Engineer: The target is the UPF0033 domain-containing protein from Actinobacillus: MMEIRRLDFRGYMCPMPVLMAHRALKQLPPHTQILFRLNKQSDIRDFELLCDEMGLVLKEKRESEDEIQLVIVSLD

The starting antibody Fv, numbered sequentially along each chain, is: VH: EVKLEESGGGLVQPGGSMKLSCAASGFTFSNYAMDWVRQSPEKGLEWVAEIFNKEKNYAIHYAESVKGRFTVSRDDSKSSVYLQMNSLRAEDTGIYYCSGIEFDYWGQGTLVTVSA VL: QVVLTQSPGIMSASPGEKVTITCSASSSLFQIYWFQQKPGTSPKLWIYSTSNLASGVPARFRGSGSGTSYSLTISRMEAEDAATYYCQQQEFTPLTFGGGTKLEIK

Backbone model:
Amino acid sequence: MMEIRRLDFRGYMCPMPVLMAHRALKQLPPHTQILFRLNKQSDIRDFELLCDEMGLVLKEKRESEDEIQLVIVSLD
Amino acid sequence: EVKLEESGGGLVQPGGSMKLSCAASGFTFSNYAMDWVRQSPEKGLEWVAEIFNKEKNYAIHYAESVKGRFTVSRDDSKSSVYLQMNSLRAEDTGIYYCSGIEFDYWGQGTLVTVSA
Amino acid sequence: QVVLTQSPGIMSASPGEKVTITCSASSSLFQIYWFQQKPGTSPKLWIYSTSNLASGVPARFRGSGSGTSYSLTISRMEAEDAATYYCQQQEFTPLTFGGGTKLEIK
């Protein structure tokens, strides 16, 4: 069963969310995913590039009226 | 406006069963995990169970204190989450809340009393 | 599981006093959440991601901390701040709350 962790970065402005996400994702155990909550001003492309660089998968992207949610997963 | 409304609480004897419901509106229910949290004077707030959305294969987690006795489920077509509680004990007494959008919103709660 | 220990369990403060309540985690966390609850109502998100005030929360509230040590501070206590405050972590299953701090007005 894949573990799901939550990190809320809605209070941070670019580039802080992607830098903090990088730190969290470096320690990501196998079969674990992180749900990131971001404010509407966040640039999803930064997270796409981060995933490509780290060999991770951006599994889910959802935008609502108030926030952006991203799910990043380790395949192993 | 996000709204969550719990129902189904009441008085039940030890060893009995009860099913709680939570109806949601004001957001796209099928996109979010839903959680049950209970509260008692003795223990404060205690997370009980969660059920994730379809994209996470409806993954389910339980607090150790309720594993094997409680079952969480959801019906996305009705924007509802449920908690089936079996083999109830006195320590299960409390107010049961559903919460959504990662605990940003909580219902008013429904009281469950387990007493002989 | 990650145990959150709040201190104190109960405290009183006079209007205008600085209030600090703490939340100690048994394992290092990236962040915690704070919820405010008044009698007869459900909990409300108060501070998210350690230091960010939820909508409508007065500016006299501040959250801070990192790792295993976190706090909620009220710069000047007001009567409406009397409530129970709970910290929470959402990083590790099982999700856990602190035991609560009941803050009373003198």
């Amino acid at each position: 069963m894949m573990e799901i962790r939550r990190l809320d970065f809605r209070g941070y402005m670019c580039p802080m969310p992607v830098l903090m996400a990088h730190r969290a994702l470096k320690q990501l155990p196998p079969h674990t995913q992180i749900l990131f909550r971001l404010n509407k001003q966040s640039d999803i492309r930064d997270f796409e590039l981060l995933c490509d660089e780290m060999g991770l998968v951006l599994k889910e992207k959802r935008e609502s009226e108030d926030e952006i949610q991203l799910v990043i997963v380790s395949l192993d | 406006e996000v709204k969550l409304e719990e129902s189904g609480g009441g008085l039940v004897q030890p060893g009995g069963s009860m099913k709680l419901s939570c109806a949601a509106s004001g957001f796209t229910f099928s996109n979010y995990a839903m959680d049950w949290v209970r509260q008692s004077p003795e223990k404060g707030l205690e997370w009980v169970a969660e059920i994730f959305n379809k994209e996470k294969n409806y993954a389910i987690h339980y607090a150790e204190s309720v594993k094997g006795r409680f079952t969480v489920s959801r019906d996305d077509s009705k924007s509802s989450v449920y908690l089936q509680m079996n083999s109830l004990r006195a320590e299960d007494t409390g107010i049961y809340y559903c919460s959504g959008i990662e605990f940003d919103y909580w219902g008013q709660g429904t009281l469950v009393t387990v007493s002989a | 599981q990650v145990v959150l220990t709040q201190s104190p369990g109960i405290m009183s403060a006079s209007p205008g006093e600085k209030v600090t309540i703490t939340c100690s985690a048994s394992s290092s966390l990236f962040q915690i959440y704070w919820f405010q609850q008044k009698p007869g109502t459900s909990p409300k998100l108060w501070i998210y991601s350690t230091s960010n005030l939820a909508s409508g929360v007065p500016a006299r509230f501040r959250g801070s901390g990192s790792g295993t040590s976190y706090s909620l501070t009220i710069s000047r206590m007001e009567a409406e701040d009397a409530a129970t405050y709970y910290c929470q972590q959402q990083e590790f299953t099982p999700l856990t709350f602190g035991g609560g701090t009941k803050l009373e007005i003198k």

Analyst: Every structure and binding outcome here is a computer prediction, not a measurement.

Engineer: Would the light F30M variant be preferred over the starting design?

Analyst: Yes, it is predicted to bind better and becomes the baseline. Light Phe30 rests against target Leu7, Arg23 and Ala24. Methionine keeps Leu7 and Ala24 but trades Arg23 for Met20, so a flexible chain may fit this greasy, partly helical patch better than a rigid ring. Light Thr93 also gains a backbone hydrogen bond to target Glu3.

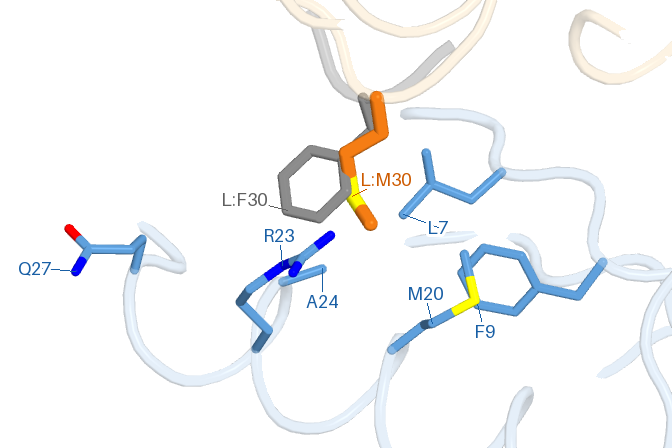
Light F30M, old side chain in gray and new in orange, with target residues including Leu7, Met20, Arg23 and Ala24 in blue. Throughout, dashed lines are the polar contacts of just the one model drawn; some don't hold up in repeat predictions, and the text doesn't count them.

Engineer: What's the likely effect of heavy N31R, A59G and I101V with light Y48H?

Analyst: Likely a loss in binding, so the baseline stays. Heavy Asn31 nestles against target Arg62 and hydrogen-bonds to it, whereas arginine keeps only a backbone bond and brings a like charge. Heavy Gly59 gives up a faint touch on target Ile4, and heavy Val101 stays marginal. Light His48 still meets target Arg10 and adds a hydrogen bond to Asp8. No single replacement can be blamed.

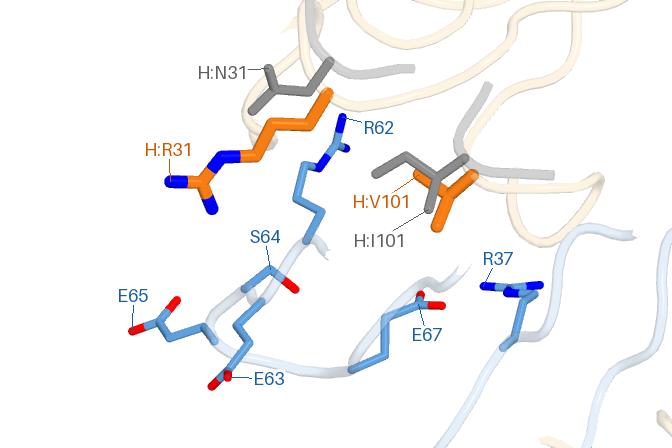
Heavy N31R and I101V near target Arg37, Arg62 and Glu67.

Engineer: True or false: compared with the baseline, heavy K56L changes binding very little.

Analyst: False; predicted binding improves, and this is the new baseline. Heavy Lys56 touches target Ile4 and forms a salt bridge with Glu60. Leucine gives up the bridge and settles against Ile4, Lys59 and Val71. Covering these nonpolar strand surfaces, presumably including the hydrocarbon stem of Lys59, seems to be worth more than the ion pair.

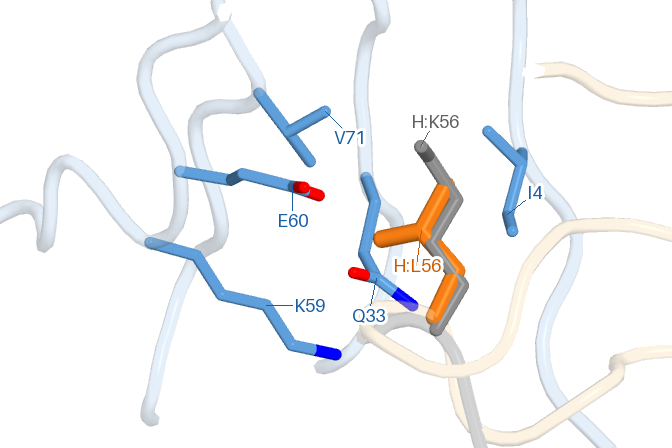
Heavy K56L among target Ile4, Lys59, Glu60 and Val71.

Engineer: Would heavy D35Y be preferred over the baseline?

Analyst: No, the baseline is predicted to bind better and is kept. Heavy Asp35 makes a salt bridge with target Arg6, while tyrosine offers only a hydrogen bond. Heavy Glu102 also loses its bridge to Arg6, and heavy Phe52 its contact with it. The bulky neutral ring probably disrupts the acidic cradle around this arginine, and gains elsewhere don't compensate.

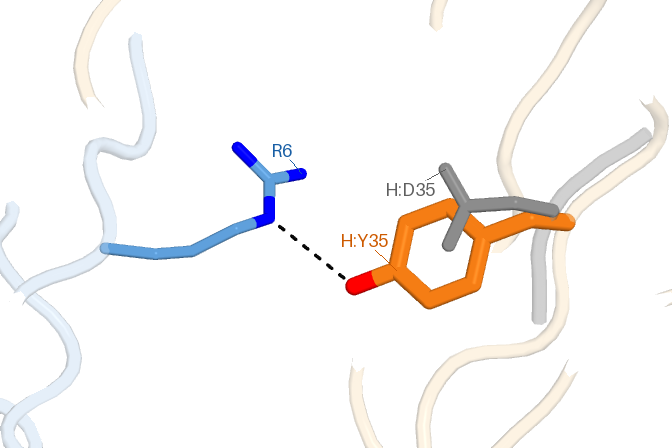
Heavy D35Y beside target Arg6.

Engineer: What's the likely effect of heavy N53M with light Q31M, F92L and L95R?

Analyst: Likely a gain in binding, and all four enter the baseline. Heavy Met53 reaches target Leu35, where asparagine only skims Glu60 and Arg62. Light Met31 loses glutamine's hydrogen bond to the target Asp8 backbone but adds Phe9 to its contacts with Leu7 and Asp8. Light Leu92 lies against target Arg5, as phenylalanine does. Light Arg95 hydrogen-bonds to the target Ile4 backbone and presses closer to Arg6 despite the like charge. The added nonpolar contact may help, but the credit belongs to the group.

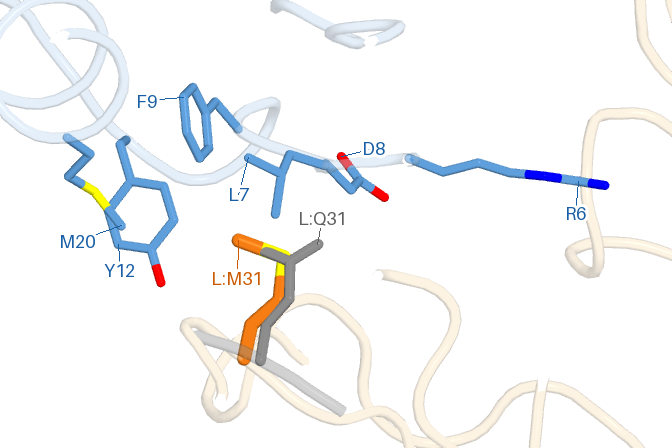
Light Q31M near target Leu7, Asp8 and Phe9.

Engineer: True or false: light Y48L changes binding very little.

Analyst: True, by prediction, so the baseline stands. Light Tyr48, a framework residue, leans on target Arg10, whereas leucine only grazes Arg10 and Asp8. The ring's contact appears to contribute little.

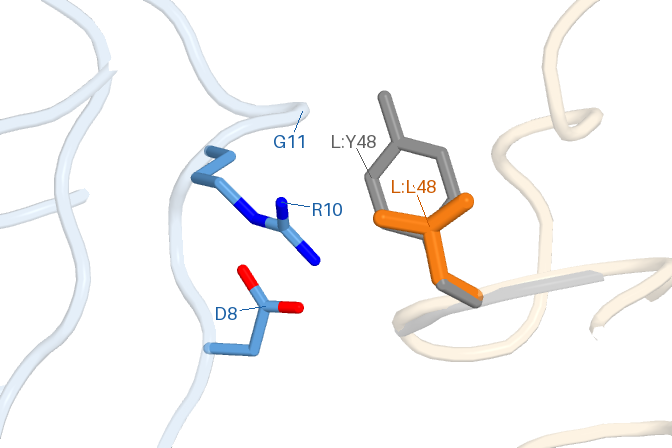
Light Y48L near target Asp8, Arg10 and Gly11.

Engineer: Would heavy F27G be preferred over the baseline?

Analyst: No; neither is predicted to bind better, and phenylalanine stays. Neither residue at this heavy CDR1 position touches the target steadily. Heavy Phe52 picks up target Leu35 and heavy Phe103 picks up Arg6, with no evident benefit.

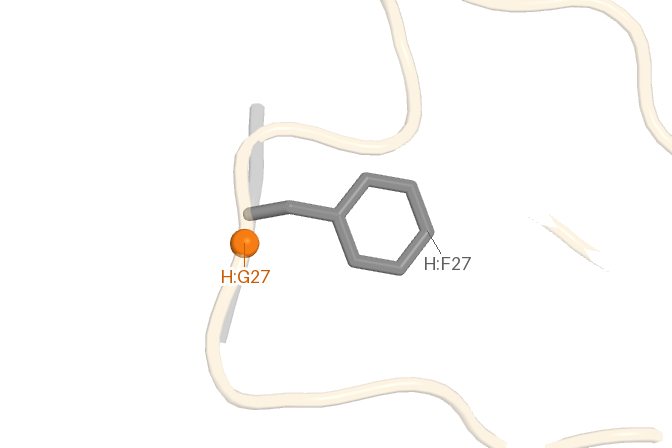
Heavy F27G, with no target residue close enough to be drawn.

Engineer: What's the likely effect of heavy L56R?

Analyst: Likely a large loss in binding, so leucine is retained. In the current baseline, heavy Leu56 sits against target Lys59 and Val71. Arginine touches Ile4 and Val71, hydrogen-bonds to Gln33 and restores the Glu60 salt bridge, but leaves Lys59. Heavy Asn31 also loses its bond to target Gln69, and heavy Phe52 its contact with Arg6. Since lysine trails leucine too, this site seems to favor a compact nonpolar side chain over a long cationic one.

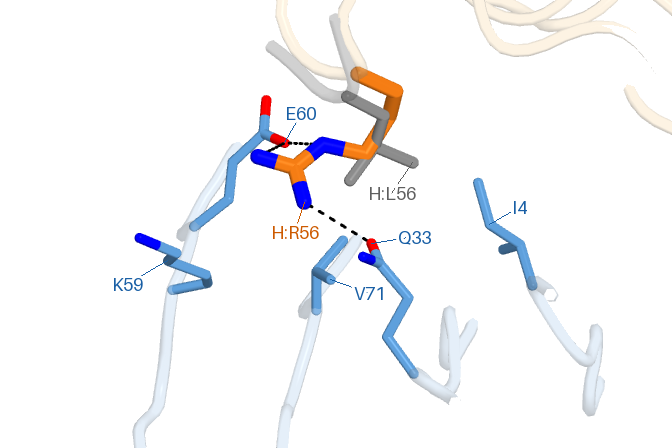
Heavy L56R among target Ile4, Gln33, Lys59, Glu60 and Val71.

Engineer: True or false: heavy F52N and E102D with light T93Y and R95F change binding very little.

Analyst: False; predicted binding deteriorates sharply, and the baseline holds. Heavy Phe52 covers target Ile4 and Arg6, but asparagine only brushes Ile4. Heavy Asp102 keeps glutamate's bridge to target Arg6 and adds one to Arg37, yet heavy Asp35 loses its own to Arg6. Light Tyr93 makes firmer contact with target Ile4, while light Phe95 stays against Arg6 without arginine's bond to the Ile4 backbone. The changes around Arg6 are a plausible cause, though none is isolated.

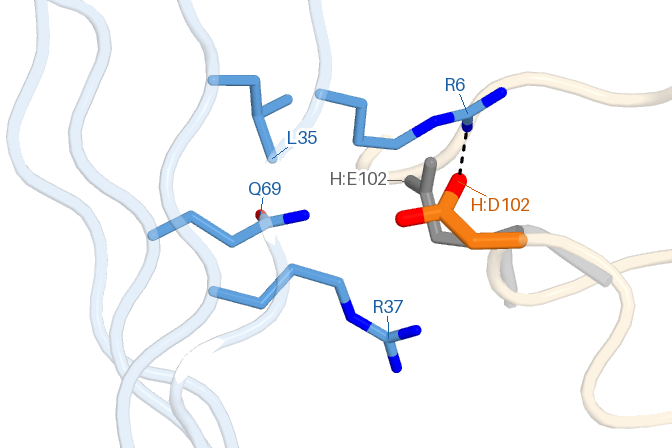
Heavy E102D near target Arg6, Leu35, Arg37 and Gln69.

Engineer: Would heavy T28W, N31L and D104E with light R95N be preferred over the baseline?

Analyst: No, the baseline is predicted to bind far better and remains. Heavy Trp28 finds no steady partner, where threonine skims target Glu65. Heavy Leu31 still touches target Arg62, but asparagine's hydrogen bonds to Arg62 and Gln69 are gone. Heavy Glu104 preserves the bridges to target Arg10 and Arg37. Light Asn95 loses the target Ile4 backbone bond and hardly reaches Arg6, and light Glu91 loses its backbone pairing with Arg6. The lost hydrogen bonds may together explain the drop.

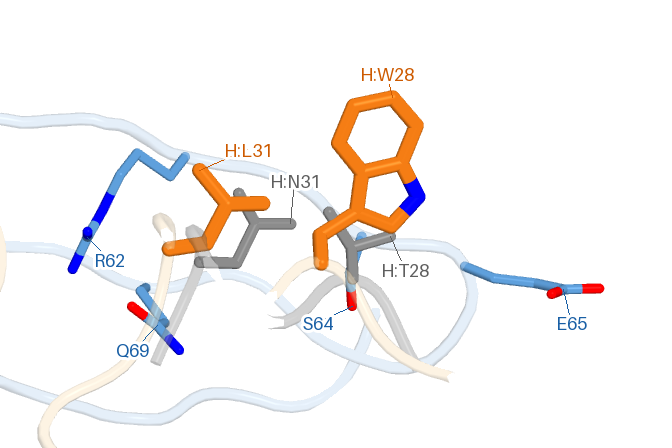
Heavy N31L and T28W near target Arg62, Glu65 and Gln69.

Engineer: What's the likely effect of light N52Y?

Analyst: Likely no real change in binding, so the baseline is unchanged. Light Asn52 touches Gly11 in a target loop. Tyrosine keeps that contact and adds a hydrogen bond to the Gly11 backbone, but light Ser49 lets go of target Tyr12. The gain and loss may cancel.

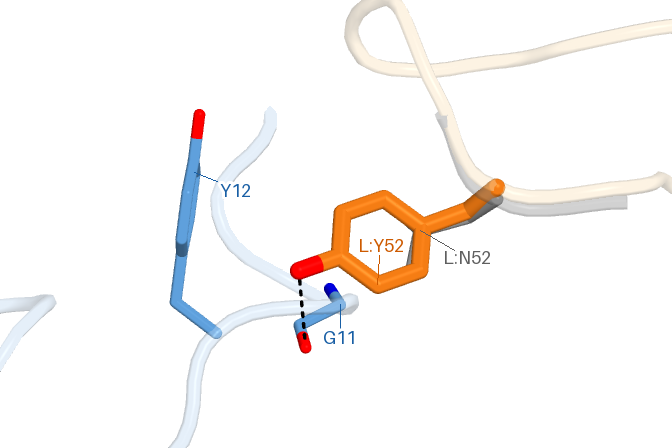
Light N52Y beside target Gly11 and Tyr12.

Engineer: True or false: heavy Y32R, F52Y, I101L and D104N change binding very little.

Analyst: False; binding is predicted to deteriorate, and none is adopted. Heavy Arg32 keeps tyrosine's contact with target Gln69 and bridges to Glu67, but sits near the like-charged Arg37. Heavy Tyr52 hydrogen-bonds to target Arg6 instead of lying against it, and heavy Leu101 gains a backbone bond to Arg37. Heavy Asn104 trades salt bridges with target Arg10 and Arg37 for a hydrogen bond to Arg10, while heavy Glu102 switches its bridge from Arg6 to Arg37. Poorer charge matching with these arginines could account for the combined result.

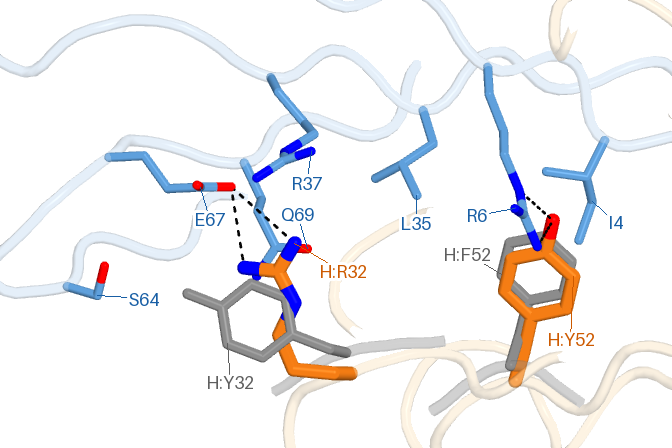
Heavy Y32R and F52Y near target Ile4, Arg6, Arg37, Glu67 and Gln69.

Engineer: Would heavy N31W be preferred over the baseline?

Analyst: No; predicted binding is about equal, so asparagine stays. Tryptophan gives up the hydrogen bonds to target Arg62 and Gln69 and spreads over Arg62 and Ser64. Its broad ring may make up the difference. Those bonds are apparently replaceable, which cautions against blaming position 31 alone for the losses in the variants with arginine or leucine there.

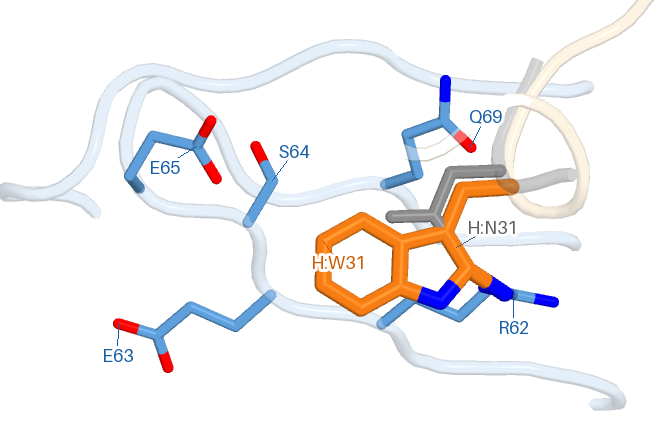
Heavy N31W near target Arg62, Ser64 and Gln69.

Engineer: What's the likely effect of heavy Y32D, F52N and D104Y with light S49L?

Analyst: Likely a large loss in binding, and the baseline is kept. The antibody is modelled in a different pose. Heavy Asp32 leaves target Gln69 and grazes Met20, heavy Asn52 leaves Ile4 and Arg6 to bond with Gln27, and heavy Tyr104 lands on Pro15 and Met16 instead of bridging Arg10 and Arg37. Light Leu49 only brushes target Val18 and Asp46, where serine holds Asp8 and Tyr12. Removing several anchors at once probably undoes the original fit.

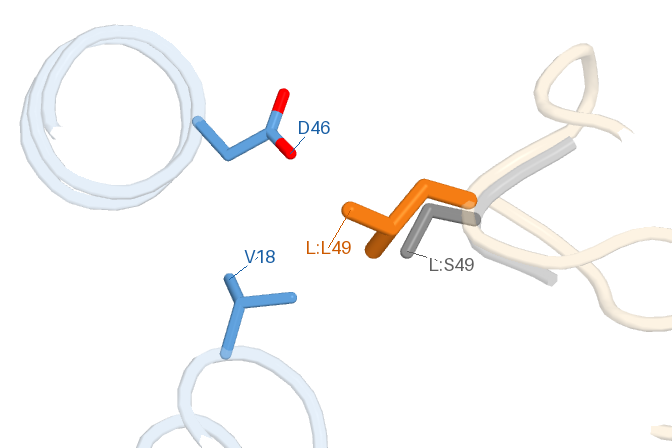
Light S49L near target Val18 and Asp46, with the old binder laid onto the new pose.

Engineer: True or false: heavy D35T and E50D with light S49R and R95W change binding very little.

Analyst: False; predicted binding deteriorates greatly, so the baseline stays. No reliable pose emerges, which leaves the new contacts unknown. In the baseline, heavy Asp35 and Glu50 both bridge to target Arg6, and these replacements neutralize one and shorten the other. They also put bulky side chains where light Ser49 and Arg95 hydrogen-bond to the target. Any of this could contribute.

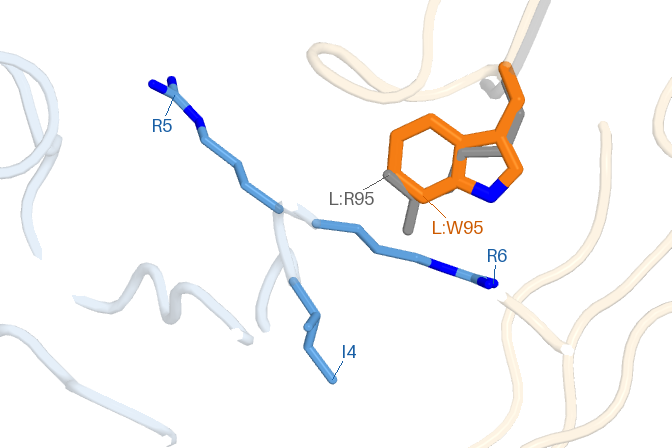
Light R95W near target Ile4, Arg5 and Arg6, with the variant laid onto the earlier design's pose.

Engineer: Would heavy Y32W be preferred over the baseline?

Analyst: No; neither is expected to bind better, and tyrosine stays. Heavy Tyr32 rests on target Gln69, and tryptophan extends the contact to Arg37 and Glu67. The contacts don't explain why the wider footprint brings no gain.

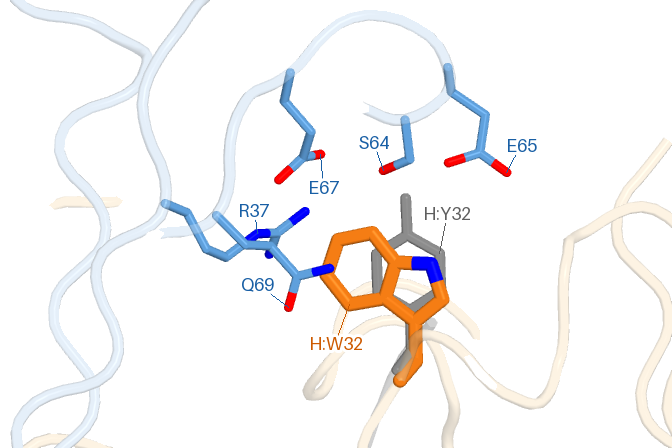
Heavy Y32W near target Arg37, Glu67 and Gln69.

Engineer: Which design is best overall?

Analyst: The one carrying heavy N53M and K56L with light F30M, Q31M, F92L and L95R. It is predicted to bind far better than the start, with a confidently modelled interface: VH: EVKLEESGGGLVQPGGSMKLSCAASGFTFSNYAMDWVRQSPEKGLEWVAEIFMKELNYAIHYAESVKGRFTVSRDDSKSSVYLQMNSLRAEDTGIYYCSGIEFDYWGQGTLVTVSA VL: QVVLTQSPGIMSASPGEKVTITCSASSSLMMIYWFQQKPGTSPKLWIYSTSNLASGVPARFRGSGSGTSYSLTISRMEAEDAATYYCQQQELTPRTFGGGTKLEIK

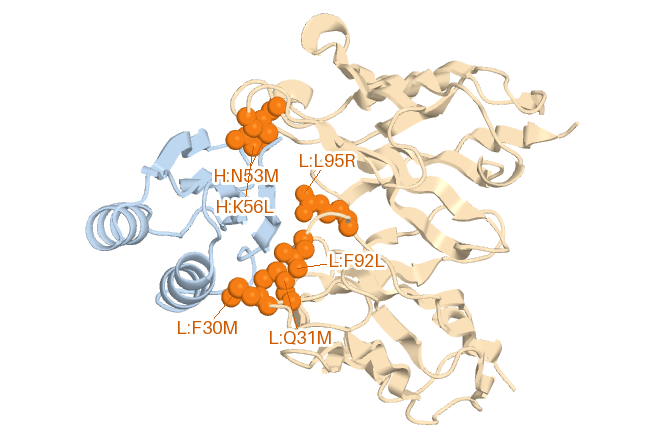
The whole final complex, target in pale blue and binder in pale orange, with side chains that differ from the start as orange spheres.

Engineer: What does this target want from a binder?

Analyst: The predictions favor an acidic cradle for target Arg6, built from heavy Asp35, Glu50 and Glu102, with the ring of heavy Phe52 alongside. The best design also pairs heavy Asp104 with target Arg10 and Arg37, and heavy Glu55 with Arg62. Light Ser49, Glu91 and Arg95 hydrogen-bond to the target's backbone, though replacements at these positions are either untried or tried only in groups.

Around that polar core, the predictions favor moderately sized nonpolar side chains. The clearest cases are leucine at heavy 56, by target Lys59 and Val71, and methionine at light 30, by Leu7, Met20 and Ala24. Methionines at heavy 53 and light 31 fit the pattern, with only shared evidence.

They disfavor a long positive side chain at heavy 56, tyrosine in place of heavy Asp35, and combinations that strip salt bridges from target Arg6 or Arg10. Larger rings at heavy 31, heavy 32 or light 52 are tolerated, but their extra contact brings no predicted gain.